# Side-chain changes in a minibinder against a bacterial phosphatase domain

The target was a phosphotyrosine protein phosphatase I domain-containing protein from Candidatus Uhrbacteria bacterium, and the sequence used may represent a single domain of it.

Target sequence: MHILIFCYHGKNRSRYLAEHLVSLGYSDVAFAGVNDSDHEKIQKEIDKAHVVITVRQNVRDHLHQHYCVDGKRLIELQVDDRPESLFPERGPLSGEAWRAFQREYVYPVLREQMETYLPLE

Starting minibinder, 91 residues: QILKEVFYGDIKYYRFKDENGDFIWIYKDEKGNIVALVNTEDESIEATFDKNLTPEEALKEFKKLVKEYFKSGPDEFKFKGPVEVKIYIAQ

Here is the predicted structure of the unmutated complex.
């Protein structure tokens, strides 16, 4: 079973969730950003996938707008990683504080949402 | 382009909402340097300027920096002039 996980830039949420699924014993997990300019590469990865996971609505919308996902099991998560969007009354987080926010808030939320779909078959 | 003045603790920020709905923040660090920051999806991008810039000047320069970063990608990303840029990707 080939699992493909998208976030917007392919650098944070999709990478972490892929690592998490590998740690759970899933052997064929890839991650990417839906905004990758190499559309042919991304479509080839989609064509290989059995399960496609998107982390937020804008990622899901971009995926459907630019790619063919026919015949794929689509799992749609709802996880933002921007501190200002999640807590608009706070100041910005930068540097290590931004990294800590990912580890302490965003990643647990990703795991919690993903858990409701496990095991994948 | 409208910069709004906002306080968090004792730090004054100038805040701008960009075309993508992300907030760009301009402030002075503890050394008195002008800093610009945006937390985009998946990344935190921060520039510390070596020059005394107004918030409006810093916003203009930072927008150019971010546009070039996303156009070029990390491996081809280069800026002219004395500015420190930090890109944070979570590990």
């Amino acid at each position: 079973m080939h699992i493909l996980i998208f976030c917007y830039h392919g650098k944070n949420r999709s990478r972490y969730l892929a690592e998490h699924l590998v740690s759970l014993g899933y052997s064929d997990v890839a991650f990417a950003g839906v905004n990758d300019s190499d559309h042919e590469k991304i479509q080839k990865e989609i064509d290989k996938a059995h399960v496609v996971i998107t982390v937020r609505q804008n990622v899901r919308d971009h995926l459907h707008q630019h790619y063919c996902v026919d015949g794929k099991r689509l799992i749609e998560l709802q996880v933002d990683d921007r501190p200002e969007s999640l807590f608009p009354e706070r100041g910005p987080l930068s540097g290590e504080a931004w990294r800590a926010f990912q580890r302490e808030y965003v990643y647990p939320v990703l795991r919690e949402q993903m858990e409701t779909y496990l095991p994948l078959e | 382009q409208i910069l709004k003045e906002v306080f968090y603790g004792d730090i004054k920020y100038y805040r701008f909402k960009d075309e993508n709905g992300d907030f760009i923040w301009i402030y002075k660090d503890e050394k008195g340097n002008i800093v610009a920051l945006v937390n985009t999806e998946d990344e935190s991008i921060e520039a510390t300027f070596d020059k005394n810039l107004t918030p409006e000047e810093a916003l203009k320069e930072f927008k150019k920096l971010v546009k070039e970063y996303f156009k070029s990608g990390p491996d081809e990303f280069k800026f002219k002039g004395p500015v420190e840029v930090k890109i944070y990707i979570a590990q």

The site on the target was made mostly of loops and helices. It took in much of C7 to R15, the nearby N35, R56 and N58, and many residues between D81 and Y107. All structures and binding outcomes described here are predictions, with no measured affinities behind them.

Each candidate carried one change to the reference, meaning the best binder so far, which at first was the starting design.

Candidate 1. With F70→H in the binder's first helix, computed binding stayed about the same. Histidine rested against target H9 as phenylalanine had, so one ring apparently stood in for the other. The change was not kept.

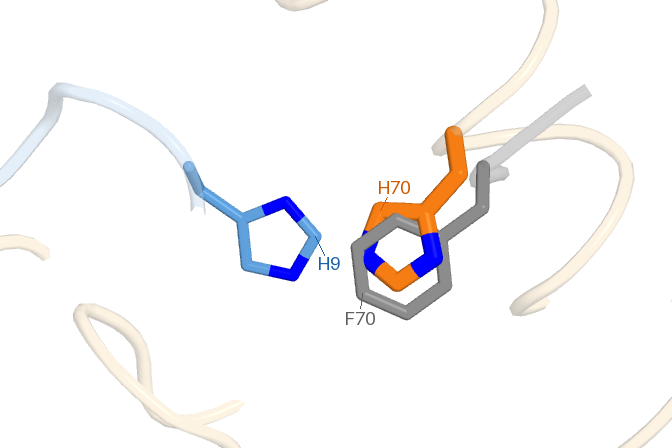
F70→H is shown beside target H9, with the old side chain gray, the new one orange and the target blue. The close-ups each come from a single predicted structure, whose polar contacts are dashed; only those that persist from model to model count as bonds in the text.

Candidate 2. D42→Y, in a binder loop, made the modelled interaction far weaker. Aspartate had formed a salt bridge with target R13 and hydrogen bonds to the backbone of target Y8 and H9. Tyrosine only lay against target K11, and the binder also lost polar links to target R82 and E84. A bulky, neutral ring probably could not occupy a spot suited to a small anion.

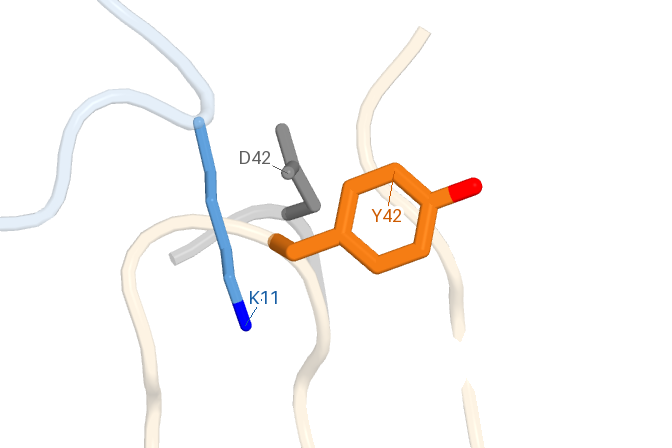
D42→Y is shown with target K11, the old binder overlaid on the new pose.

Candidate 3. F23→Y, in the third strand, left the modelled interface about as good as before. Either ring only grazed target E84, so the added hydroxyl seemed to have little to offer.

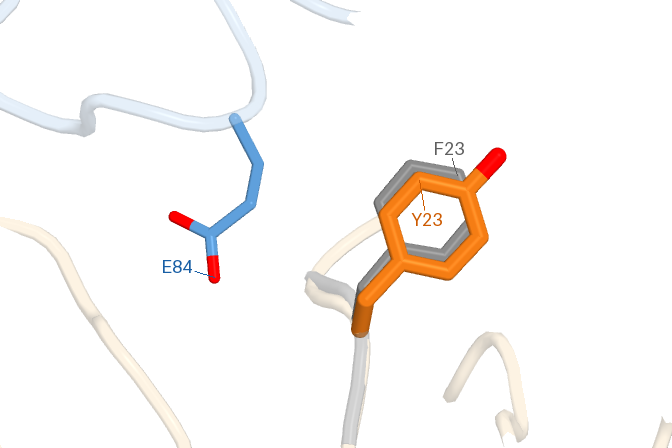
F23→Y appears next to target E84.

Candidate 4. After N39→L in the fourth strand, computed binding went down sharply. Asparagine had hydrogen-bonded to target E84 and the backbone of target L93. Leucine is similar in size and nestled among target P83, E84, P92 and L93, but its side chain cannot form hydrogen bonds. Nonpolar packing was apparently a poor substitute.

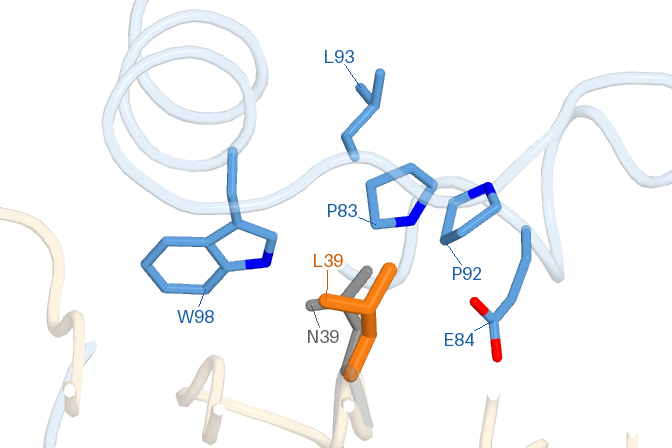
N39→L is drawn among target P83, E84, P92, L93 and W98.

Candidate 5. E46→M, in the fifth strand, made little difference to the modelled interaction. Both side chains merely brushed target S94, which suggested that neither charge nor hydrophobicity mattered much here.

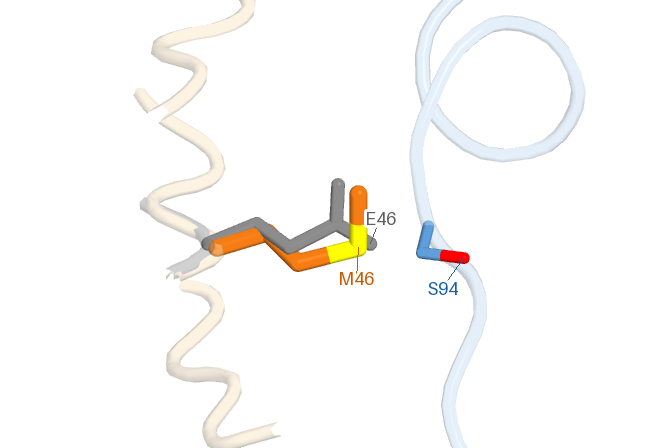
E46→M is shown near target S94.

Candidate 6. The loop change E41→K caused the modelled interface to deteriorate greatly. Glutamate had made salt bridges with target R13, R56 and R82 and a hydrogen bond with target N58. Lysine still touched target Y8 and N58, but lost those bonds and brought a positive charge close to target R82. Attraction had probably turned into repulsion.

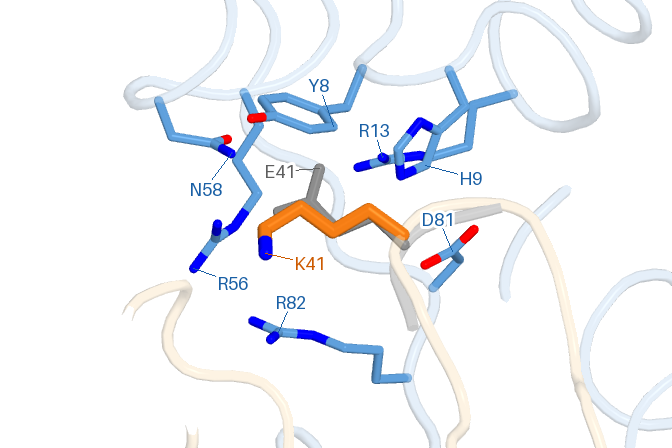
E41→K is shown with target Y8, R13, R56, N58 and R82.

Candidate 7. With I89→V, in the loop near the binder's C terminus, computed binding held steady. The hydrogen bond to target R99 came from this residue's backbone and survived the shorter side chain. The reference kept isoleucine.

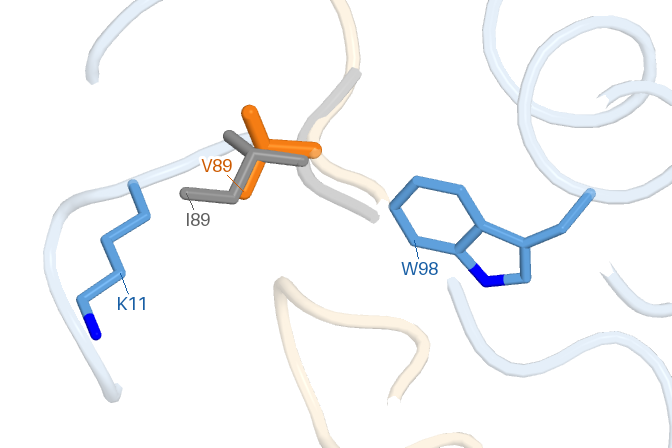
I89→V appears with target K11 and W98.

Candidate 8. When E41→G removed that loop side chain, the modelled interaction got much weaker. Glycine made only marginal contact, and the salt bridges to the target's arginines vanished, along with hydrogen bonds from elsewhere in the binder to target K11, E84 and R99. Glycine adds no positive charge, so losing glutamate seemed costly in itself, although a floppier loop may have contributed.

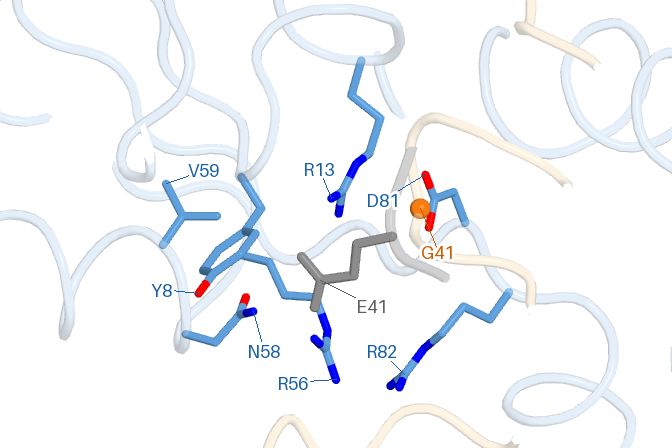
E41→G is drawn among target Y8, R13, R56, N58, D81 and R82.

Candidate 9. P74→N, in another binder loop, left computed binding essentially level. Proline had scarcely reached target K11 and asparagine found no lasting partner, as might be expected at the edge of an interface.

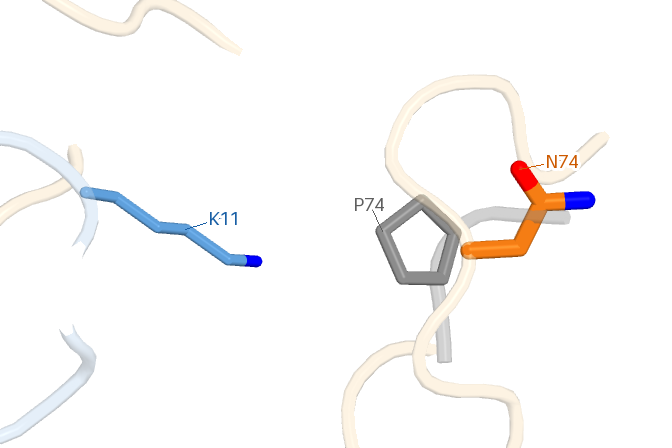
P74→N is shown near target K11.

Candidate 10. With E41→R, the modelled interface deteriorated severely. Arginine still leaned on target Y8, but put its positive charge beside target R56 and R82, where glutamate had formed salt bridges. Together with lysine and glycine, it pointed to a need for negative charge at this loop position.

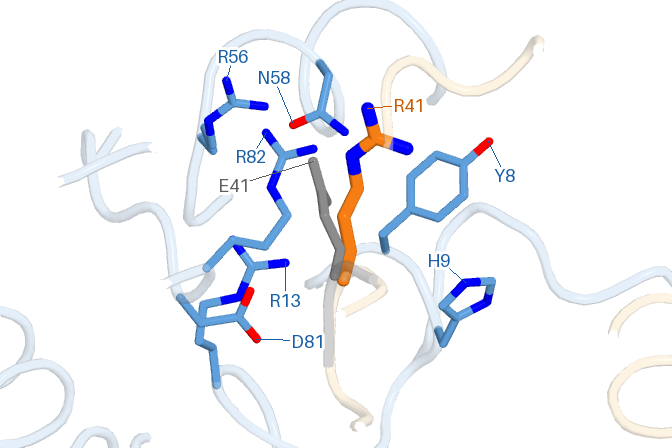
E41→R appears with target Y8, R13, R56, N58 and R82.

Candidate 11. D42→N sent computed binding down. Asparagine has nearly the shape of aspartate, yet it gave up the salt bridge to target R13 and the bonds to the target backbone, touching only target K11. Neighbouring binder E41 picked up the bonds to the backbone of target Y8 and H9, but links to target R82 and E84 were lost. Charge, and not just size, therefore seemed to matter.

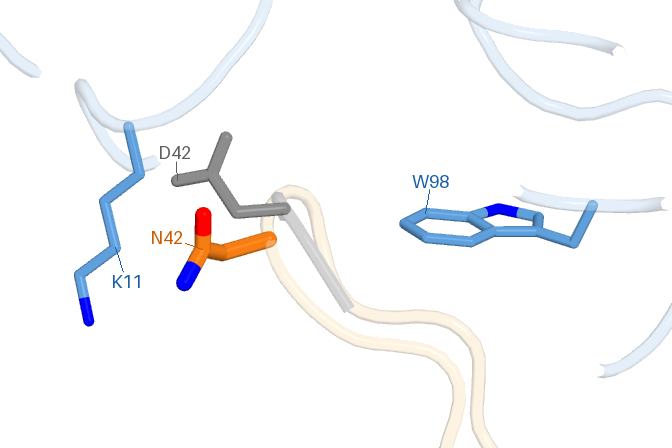
D42→N is shown with target K11 and W98, the old binder superimposed on the new pose.

Candidate 12. Q91→Y, at the binder's last residue, left the modelled interaction about as strong as before. Glutamine had hardly engaged the target, whereas tyrosine lay against target R15, Y16, E19 and Y107 and hydrogen-bonded to that glutamate. The contacts did not explain why this brought no gain.

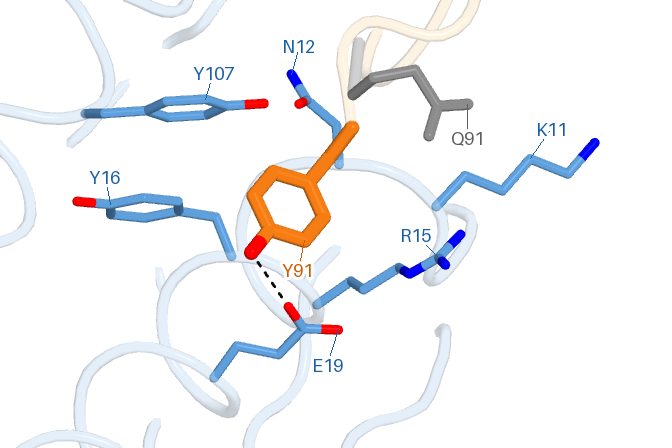
Q91→Y is drawn among target R15, Y16, E19 and Y107.

Candidate 13. After W25→F in the third strand, computed binding barely moved. Phenylalanine lacks the ring NH of tryptophan and lost the hydrogen bond to target E84, but it still packed against target E84 and P92. That bond appeared dispensable as long as a ring remained.

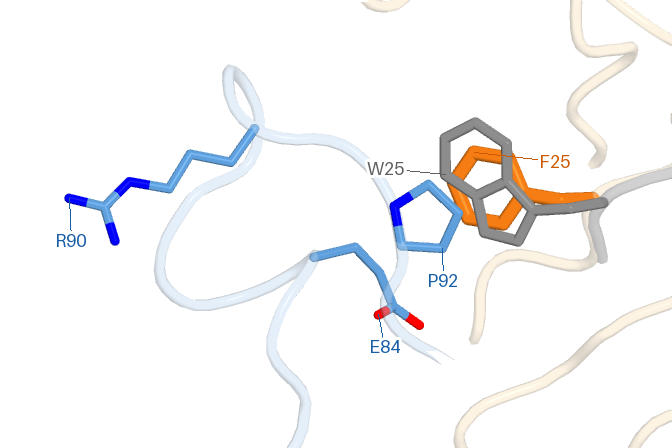
W25→F appears beside target E84, R90 and P92.

Candidate 14. With E43→V in the fifth strand, the modelled interface improved. Glutamate had formed a salt bridge with target K11, while valine only skimmed target K11 and W98. The hydrogen bond from binder Y69 to target K11 also disappeared, so the contacts did not account for the gain. One possibility is that valine, a β-branched residue well suited to strands, steadied the adjoining loop. This candidate became the reference.

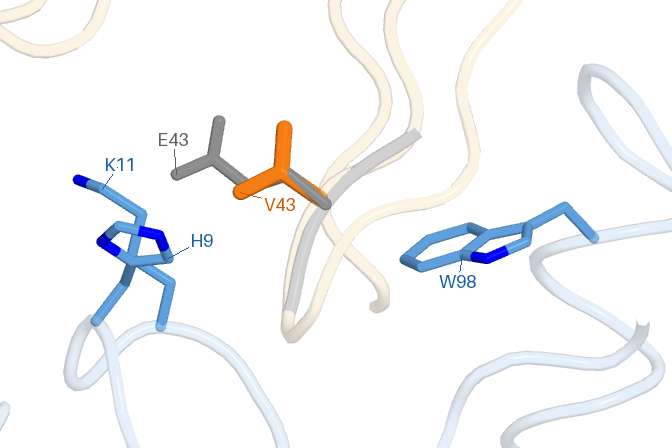
E43→V is shown with target H9, K11 and W98.

Candidate 15. Y8→F, in the binder's first strand, gave computed binding similar to that of the new reference. The ring stayed against target R90 and G91 and also met target E89, suggesting that the hydroxyl had contributed little.

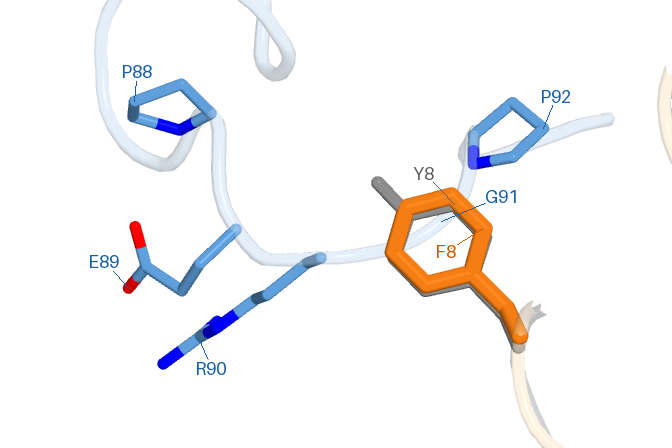
The binder's Y8→F is drawn along target P88 to P92.

Candidate 16. A90→T, in the C-terminal loop, had no clear effect on the strength of the modelled interaction. Alanine had touched target W98 and Q102 and bonded to target R15 through its backbone. Threonine kept that packing and hydrogen-bonded to target N12, R15 and Y107. Such bonds may only have repaid the cost of taking polar groups out of water.

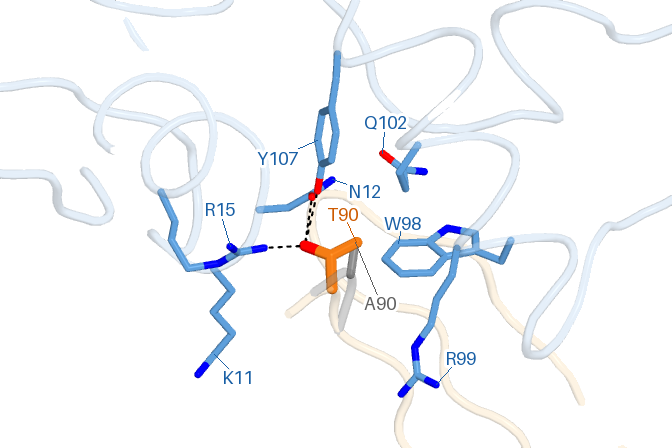
A90→T appears among target N12, R15, W98, Q102 and Y107.

Candidate 17. Following D42→T, computed binding went down steeply. In the reference, this loop aspartate had paired with target R13 and bonded to the backbone of target H9 and G10. The candidate could not be placed reliably on the target, so its contacts were unknown. Loss of the negative charge, shared with tyrosine and asparagine, was a likely cause.

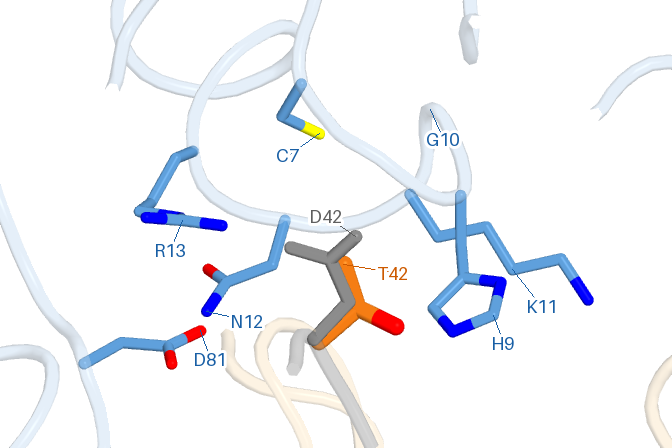
D42→T is shown with target C7, H9, G10, N12, R13 and D81.

Candidate 18. F70→H, now in a binder carrying V43, made the modelled interaction stronger. Where phenylalanine had simply packed against target H9, histidine hydrogen-bonded to it, and the helix backbone at this position bonded to target N35. The backbone of binder N20 also gained a bond to target R82. The same change had been neutral in candidate 1, so V43 may have allowed a pose in which histidine could use its ring nitrogens. This candidate became the reference.

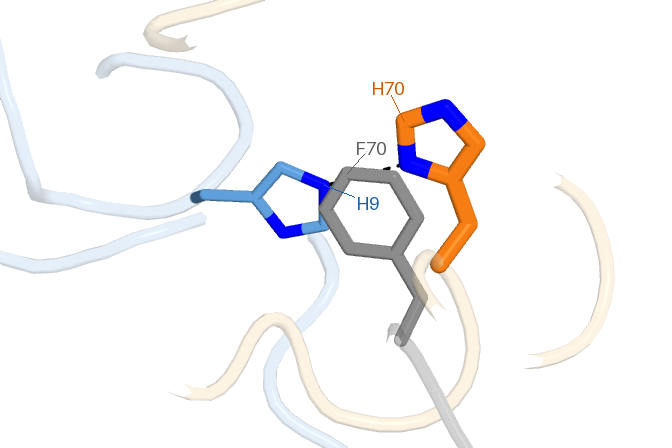
F70→H is drawn beside target H9.

Candidate 19. When I89→V was made alongside V43 and H70, the modelled interface deteriorated. Valine preserved both the packing against target K11 and the backbone bond to target R99, so local contacts offered no explanation, although binder N20 lost its bond to target R82. A change tolerated in candidate 7 was unfavorable in this background, and it was dropped.

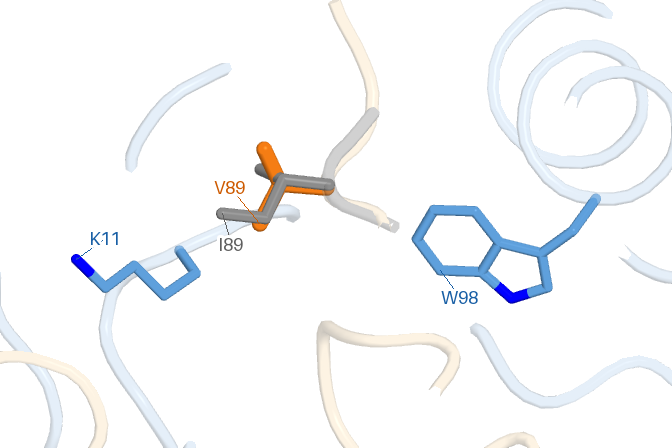
I89→V is shown near target K11 and W98.

The best design overall was candidate 18, which combined E43→V and F70→H. Its computed binding was far above that of the starting design.

Final sequence: QILKEVFYGDIKYYRFKDENGDFIWIYKDEKGNIVALVNTEDVSIEATFDKNLTPEEALKEFKKLVKEYHKSGPDEFKFKGPVEVKIYIAQ

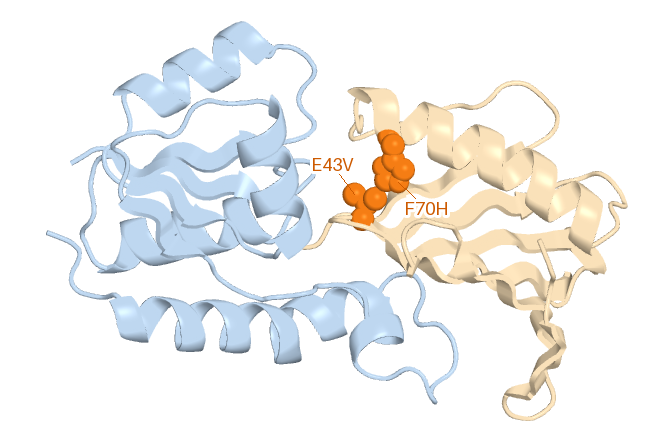
The final complex is shown with the target pale blue, the binder pale orange and the side chains changed by E43→V and F70→H as orange spheres.

For this target, the predictions favored above all an acidic binder loop, with E41 facing target R13 and R56, and D42 meeting target R13 and the backbone around target H9. They also favored a polar amide at binder position 39, bonded to target E84 and L93. Valine at binder position 43 was preferred to glutamate and, with it in place, histidine at 70 was preferred to phenylalanine opposite target H9. Binder positions 8 and 25 covered the target loop around G91 and P92 and accepted either aromatic residue tried, while the changes at 23, 46, 74, 90 and 91 made little difference. The changes to avoid, by these predictions, were removing or reversing the charge of binder E41, replacing D42 with even a similarly shaped neutral residue, trading the hydrogen bonds of N39 for nonpolar packing, and shortening I89 once V43 and H70 were present.